Fitting a nanobody to a prophage repressor

This site on a prophage repressor poses a problem of mixed chemistry. Its helices set leucines and aromatic rings beside charged glutamates and lysines, while its loops offer both nonpolar side chains and backbone groups. A binder must cover the greasy patches without stranding polar atoms away from water.

Target sequence: MRNLGKEELIEYLLNYAFKHGLSYILVRGEPYDPALSFKHKHKMIINTNWHNSNELPFIIGHEIGHLMLGDSGIAYWPSFSGQNSEEEEADLFSLKIIYDYSCKNGDYIQEPGTFMQSYGIPERMTAATKQLFKDNDDLI

Starting nanobody: QVQLVESGGGLVQAEGSLRLSCLVSGDISSTLFIGWYRQAPGKQREFVARILFIGKISYADSVRGRFTISKDNSKKTLYLQMGSLQPEDTAVYYCRLLSLGDYWGQGTQVTVSS

Residues are numbered sequentially along each chain, not by an antibody scheme. Every structure and outcome here is computed, and none has been checked by experiment. Each step mutates the template, the best design so far, and is compared with it.

1. Glutamine goes in place of Ile34, in the nanobody's CDR1 loop. For this variant, predicted affinity relative to the template stays level. Isoleucine rests against the target's Leu139 and Ile140, whereas the polar glutamine finds no lasting partner and the nanobody shifts position. That nonpolar contact appears dispensable, but nothing is gained and the template stays.

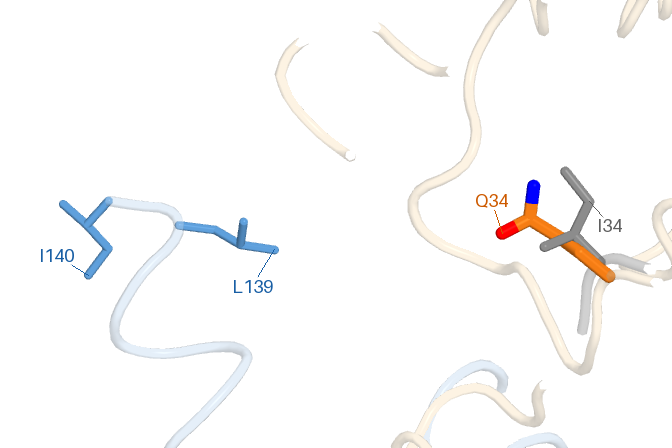
Glutamine in place of Ile34 near the target's Leu139 and Ile140, with the old side chain gray, the new one orange and target residues blue. These views use one predicted model apiece and draw its polar contacts as dashes; the text counts only contacts that most of the models share.

2. Lysine in place of Leu52 and phenylalanine in place of Ile54 enter CDR2 together. Scoring the pair suggests much poorer binding. In the template, Leu52 lies against the target's Glu89 and Leu92, and Ile54 against Leu92, Ala128 and Gln131. The variant cannot be placed reliably on the target. Burying a charge or crowding in a ring could be responsible, and the two cannot be separated.

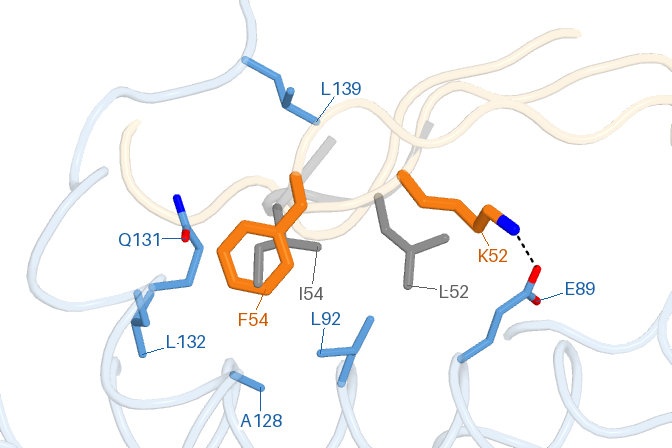
Lysine at 52 and phenylalanine at 54, with target residues including Glu89, Leu92 and Gln131.

3. With tyrosine in place of Phe33 in CDR1, the modelled association seems to deteriorate. Either ring meets the target's Leu69, but the nanobody's Leu32 loses the target's Ile97, and Ile54 loses its backbone hydrogen bond to the target's Gln131. The added hydroxyl gains no bond and may fit poorly in this nonpolar spot.

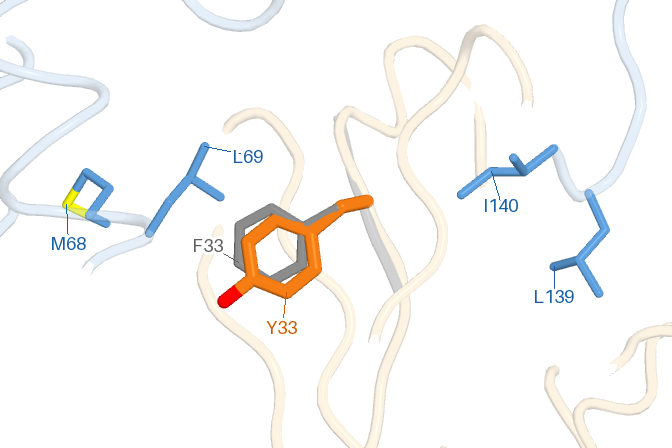
Tyrosine in place of Phe33, with the target's Met68, Leu69, Leu139 and Ile140.

4. For the variant with valine in place of Ser99 in CDR3, predicted affinity stays level. Serine's backbone hydrogen bond to the target's Tyr16 gives way to a glancing contact. Elsewhere the nanobody's Ser30 gains a hydrogen bond to the target's Asp100 while other contacts lapse, so the changes may offset one another. Serine stays.

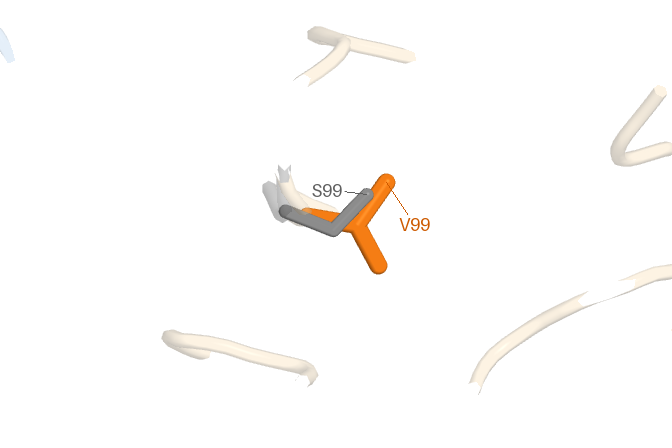
Valine in place of Ser99, with no target residue near enough to be drawn.

5. Scoring asparagine in place of Leu52 suggests much poorer binding. Leucine covers the target's Glu89 and Leu92, which the polar amide only grazes, and the nanobody's Lys56 loses its packing against both. This mutation is made alone, so it supports the inference that position 52 needs a nonpolar side chain.

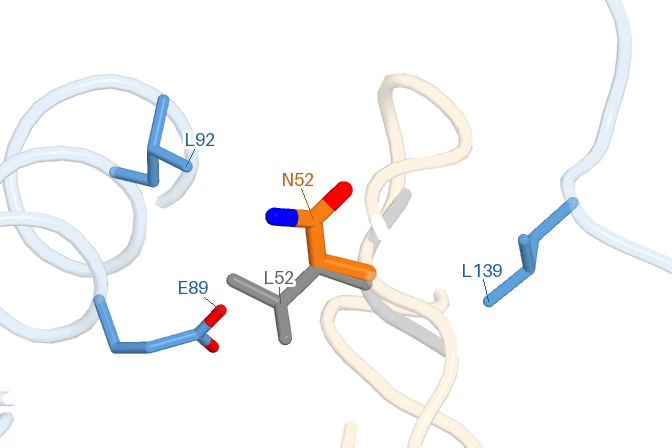
Asparagine in place of Leu52, with the target's Glu89, Leu92 and Leu139.

6. With threonine in place of Ile28 in CDR1, the modelled association seems to improve. Isoleucine offers the target's Ile140 only nonpolar contact. Threonine keeps that contact and adds a hydrogen bond to its backbone, while the nanobody's framework Lys71 bonds to the backbone of the target's Leu139. These bonds plausibly outweigh some lost packing on the target's Leu92 and Ile140. Thr28 joins the template.

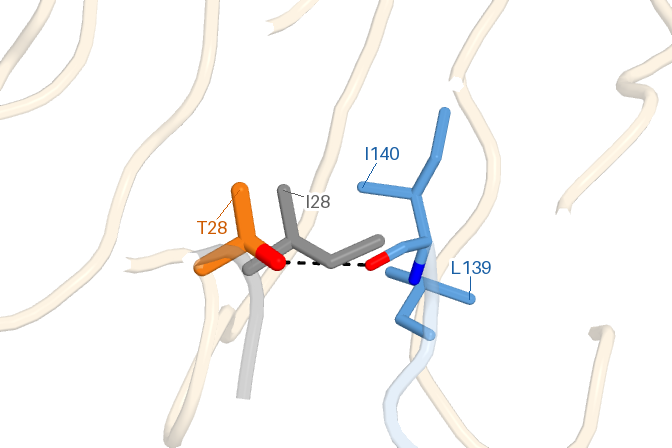
Threonine in place of Ile28, beside the target's Leu139 and Ile140.

7. For the variant with tyrosine in place of Arg50 in CDR2, predicted affinity falls sharply. Arginine lies against the target's Leu69, hydrogen-bonds to its backbone and forms a salt bridge with Glu89. Tyrosine touches both residues and hydrogen-bonds to Glu89, but the charge pairing and backbone bond vanish. A neutral ring seems a poor substitute here.

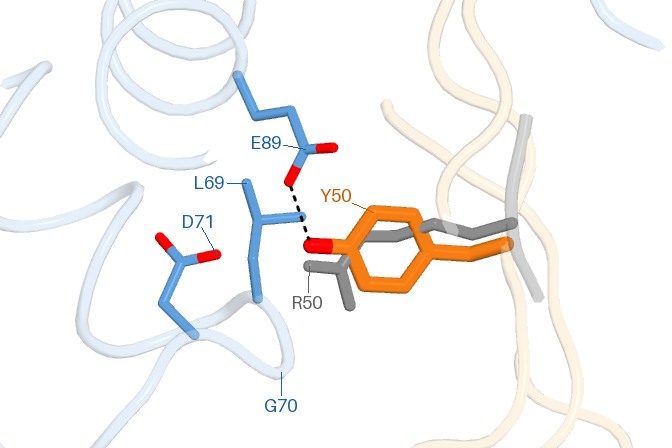
Tyrosine in place of Arg50, with the target's Leu69, Gly70, Asp71 and Glu89.

8. Scoring tyrosine in place of Phe53 in CDR2 suggests unchanged binding. The ring keeps the target's Leu92, Lys96 and Leu132, loses Leu95, and adds a hydrogen bond to the backbone of Leu92. A new bond need not be a net gain, perhaps because the hydroxyl must give up water to make it. Phenylalanine stays.

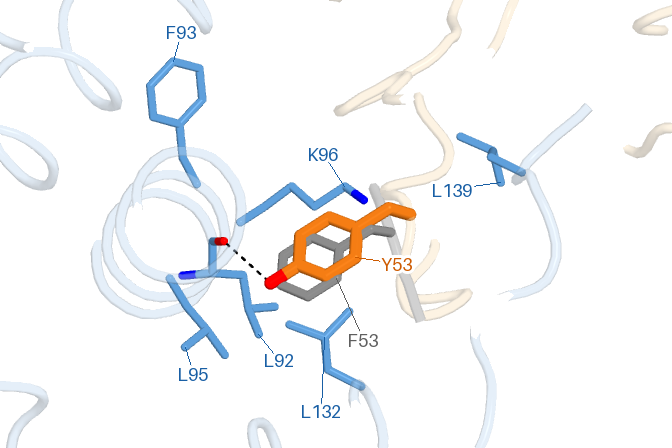
Tyrosine in place of Phe53, among target residues including Leu92, Leu95, Lys96 and Leu132.

9. With tryptophan in place of Phe33, the modelled association seems to deteriorate badly. The larger ring still meets the target's Leu69, but the nanobody's Phe53 and Lys56 lose contact with the target's Leu95 and Leu92, respectively. Together with tyrosine's result, this suggests little room for anything bigger than phenylalanine.

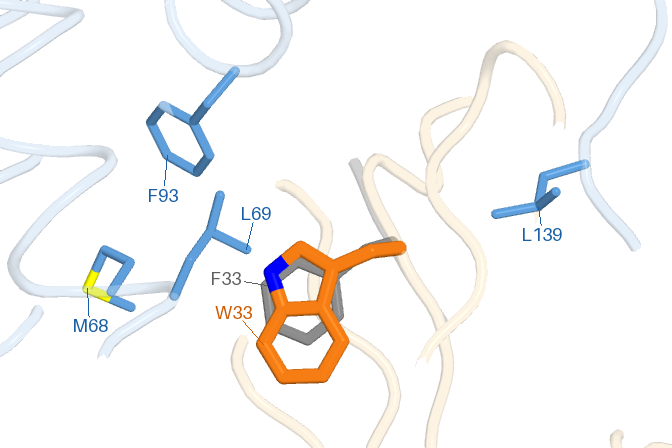
Tryptophan in place of Phe33, with the target's Met68, Leu69, Phe93 and Leu139.

10. For the variant with lysine in place of Arg50, predicted affinity falls steeply. The salt bridge to the target's Glu89 survives, but both the packing and the backbone hydrogen bond with Leu69 are lost. Positive charge alone appears insufficient: arginine's broad guanidinium group can serve several partners at once. Tyrosine also lacks that backbone bond.

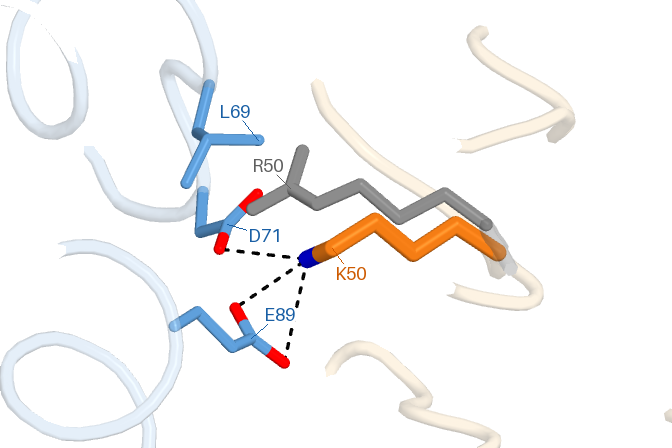
Lysine in place of Arg50, with the target's Leu69, Asp71 and Glu89.

11. Scoring tyrosine in place of Ser99 suggests poorer binding. The backbone hydrogen bond to the target's Tyr16 persists and the ring adds no contact, while the nanobody's Leu100 loses its backbone bond to the target's Lys19. Since the smaller valine is tolerated, the bulky ring may be disturbing the loop.

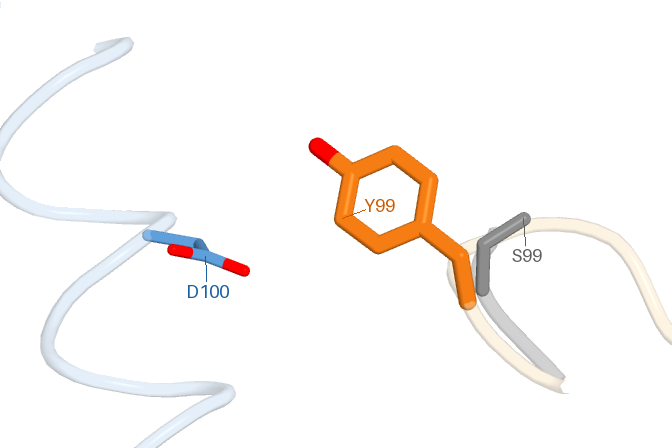
Tyrosine in place of Ser99, with the target's Asp100.

12. With tyrosine in place of Phe33, now on the Thr28 template, the modelled association again seems to deteriorate. Contact with the target's Leu69 remains and nothing else changes, so the contacts do not explain the decline. The repeat does weaken the idea that the neighboring losses in step 3 were the cause.

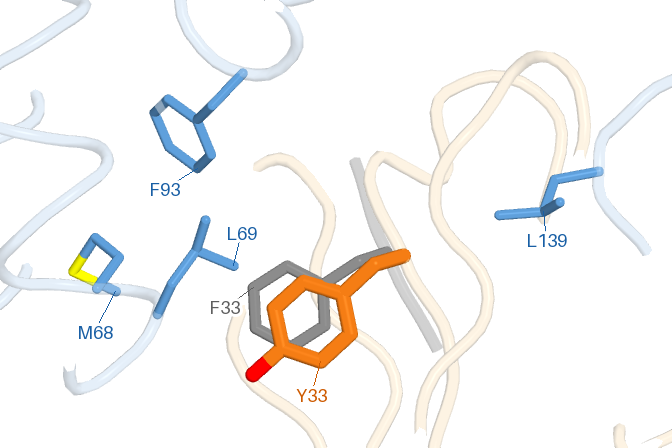
Tyrosine in place of Phe33, with the target's Met68, Leu69, Phe93 and Leu139.

13. Valine in place of Arg50 comes with serine in place of Asp102 in CDR3. For this variant, predicted affinity drops heavily, and no dependable binding position emerges. Valine cannot reproduce arginine's bonds to the target's Leu69 and Glu89, while Asp102 only brushes the target's His20 and Met68. Earlier steps make losing arginine the likelier cause, though serine is never tested alone.

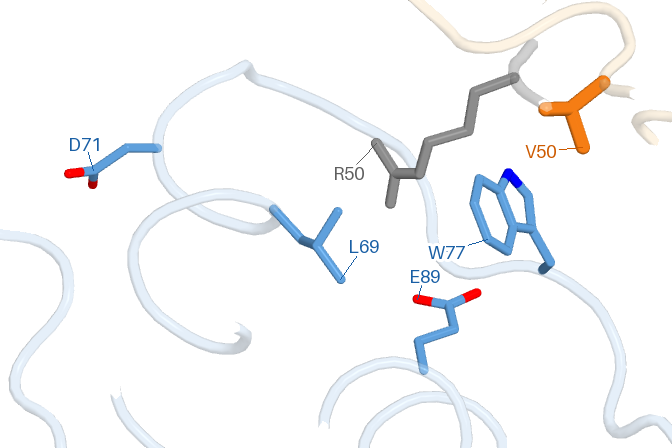
Valine in place of Arg50, with the target's Leu69, Asp71, Trp77 and Glu89.

14. Scoring threonine in place of Ser30 together with isoleucine in place of Leu32, both in CDR1, suggests better binding. Residue 30 still rests against the target's Asp100, and residue 32 keeps Phe93 and Lys96 while releasing Ile97. The nanobody's Leu52 and Ile54 regain contact with the target's Leu92. Both new side chains branch close to the backbone and may steady the loop, but neither can be credited alone. Both join the template.

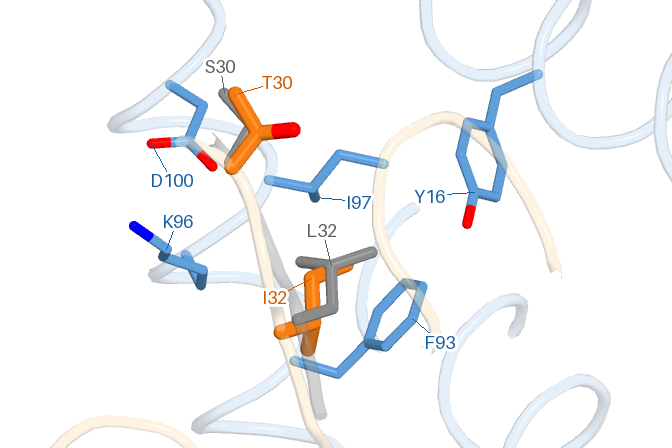
Threonine at 30 and isoleucine at 32, with target residues including Phe93, Lys96, Ile97 and Asp100.

15. With isoleucine back in place of Thr28, the modelled association seems to hold. The hydrogen bond to the target's Ile140 disappears, isoleucine only skims Leu139, and the nanobody shifts, its Lys71 and Asn73 losing their bonds to that leucine's backbone. The contacts do not explain why this costs so little; threonine's advantage may depend on the surrounding loop. Thr28 stays.

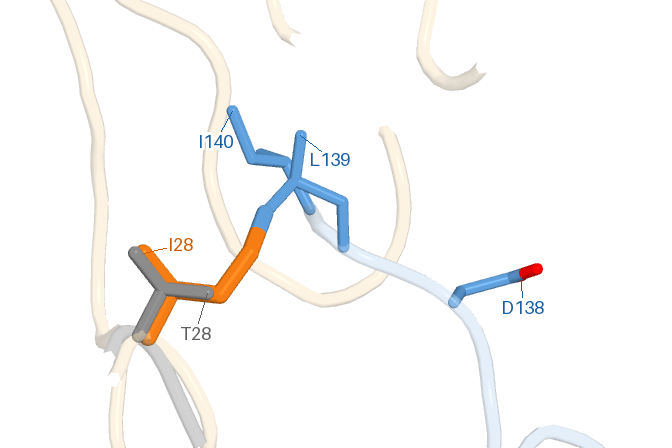
Isoleucine in place of Thr28, with the target's Asp138, Leu139 and Ile140.

16. For the variant with arginine in place of Leu100 in CDR3, predicted affinity stays level. Both residues bond to the target's Lys19 and His20 through their own backbone, which may explain the tolerance. Arginine brings a like charge near the target's Lys104 without an evident penalty. Leucine stays.

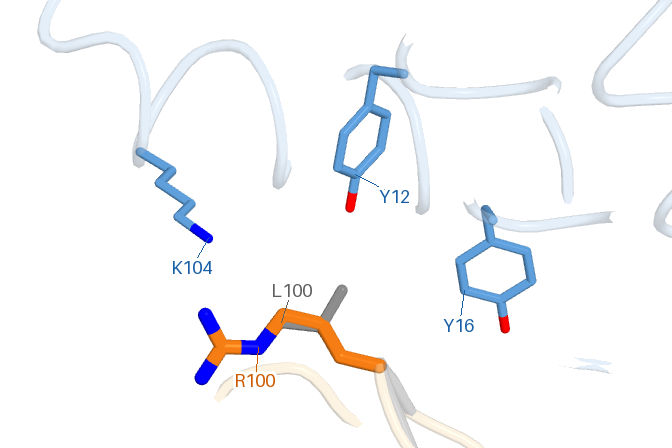
Arginine in place of Leu100, with the target's Tyr12, Tyr16 and Lys104.

17. Scoring tyrosine in place of Phe53 on the present template again suggests unchanged binding. The ring retains the target's Leu92, Lys96 and Leu132 and once more hydrogen-bonds to the backbone of Leu92. Either aromatic residue seems to serve, and phenylalanine is kept.

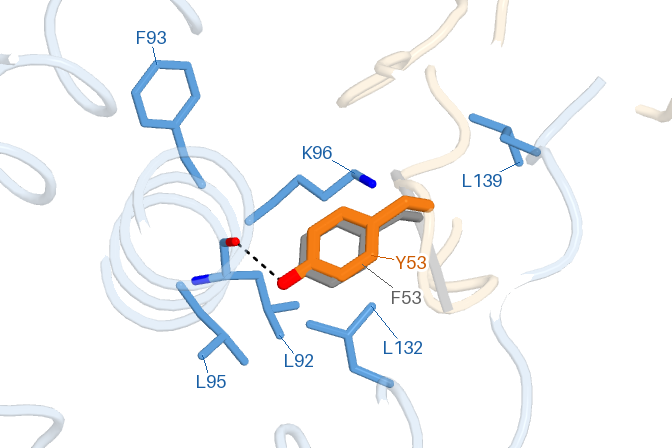
Tyrosine in place of Phe53, among target residues including Leu92, Phe93, Lys96 and Leu132.

The best design is the template from step 14, carrying Thr28, Thr30 and Ile32. It is predicted to bind better than the starting nanobody, and its interface is modelled with confidence.

Final nanobody: QVQLVESGGGLVQAEGSLRLSCLVSGDTSTTIFIGWYRQAPGKQREFVARILFIGKISYADSVRGRFTISKDNSKKTLYLQMGSLQPEDTAVYYCRLLSLGDYWGQGTQVTVSS

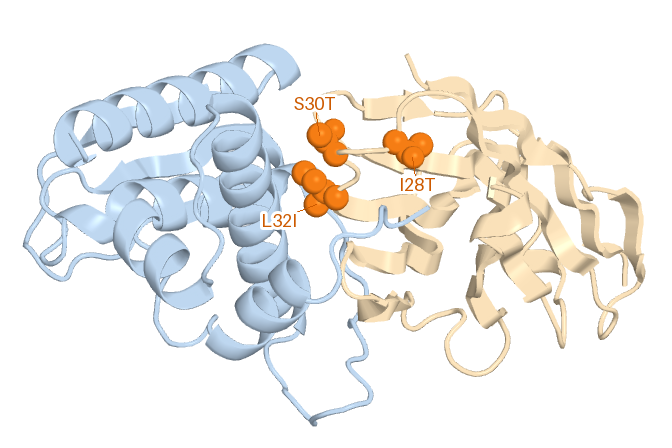
The final complex, with the target pale blue, the nanobody pale orange and the side chains that differ from the start as orange spheres.

For this target, the predictions favor arginine at binder position 50, where it reaches the target's Leu69 backbone, Asp71 and Glu89. They favor leucine at 52 against the target's Glu89 and Leu92, phenylalanine at 33 against Leu69, and phenylalanine or tyrosine at 53 among Leu92, Lys96 and Leu132. In CDR1 they favor Thr30 and Ile32 as a pair and, less firmly, Thr28 beside the target's Ile140. Positions 34 and 100 tolerate the polar replacements tried, and 99 suits a small residue. The changes they weigh against are replacing Arg50, even with lysine, making 52 polar, enlarging the ring at 33 and putting a bulky ring at 99.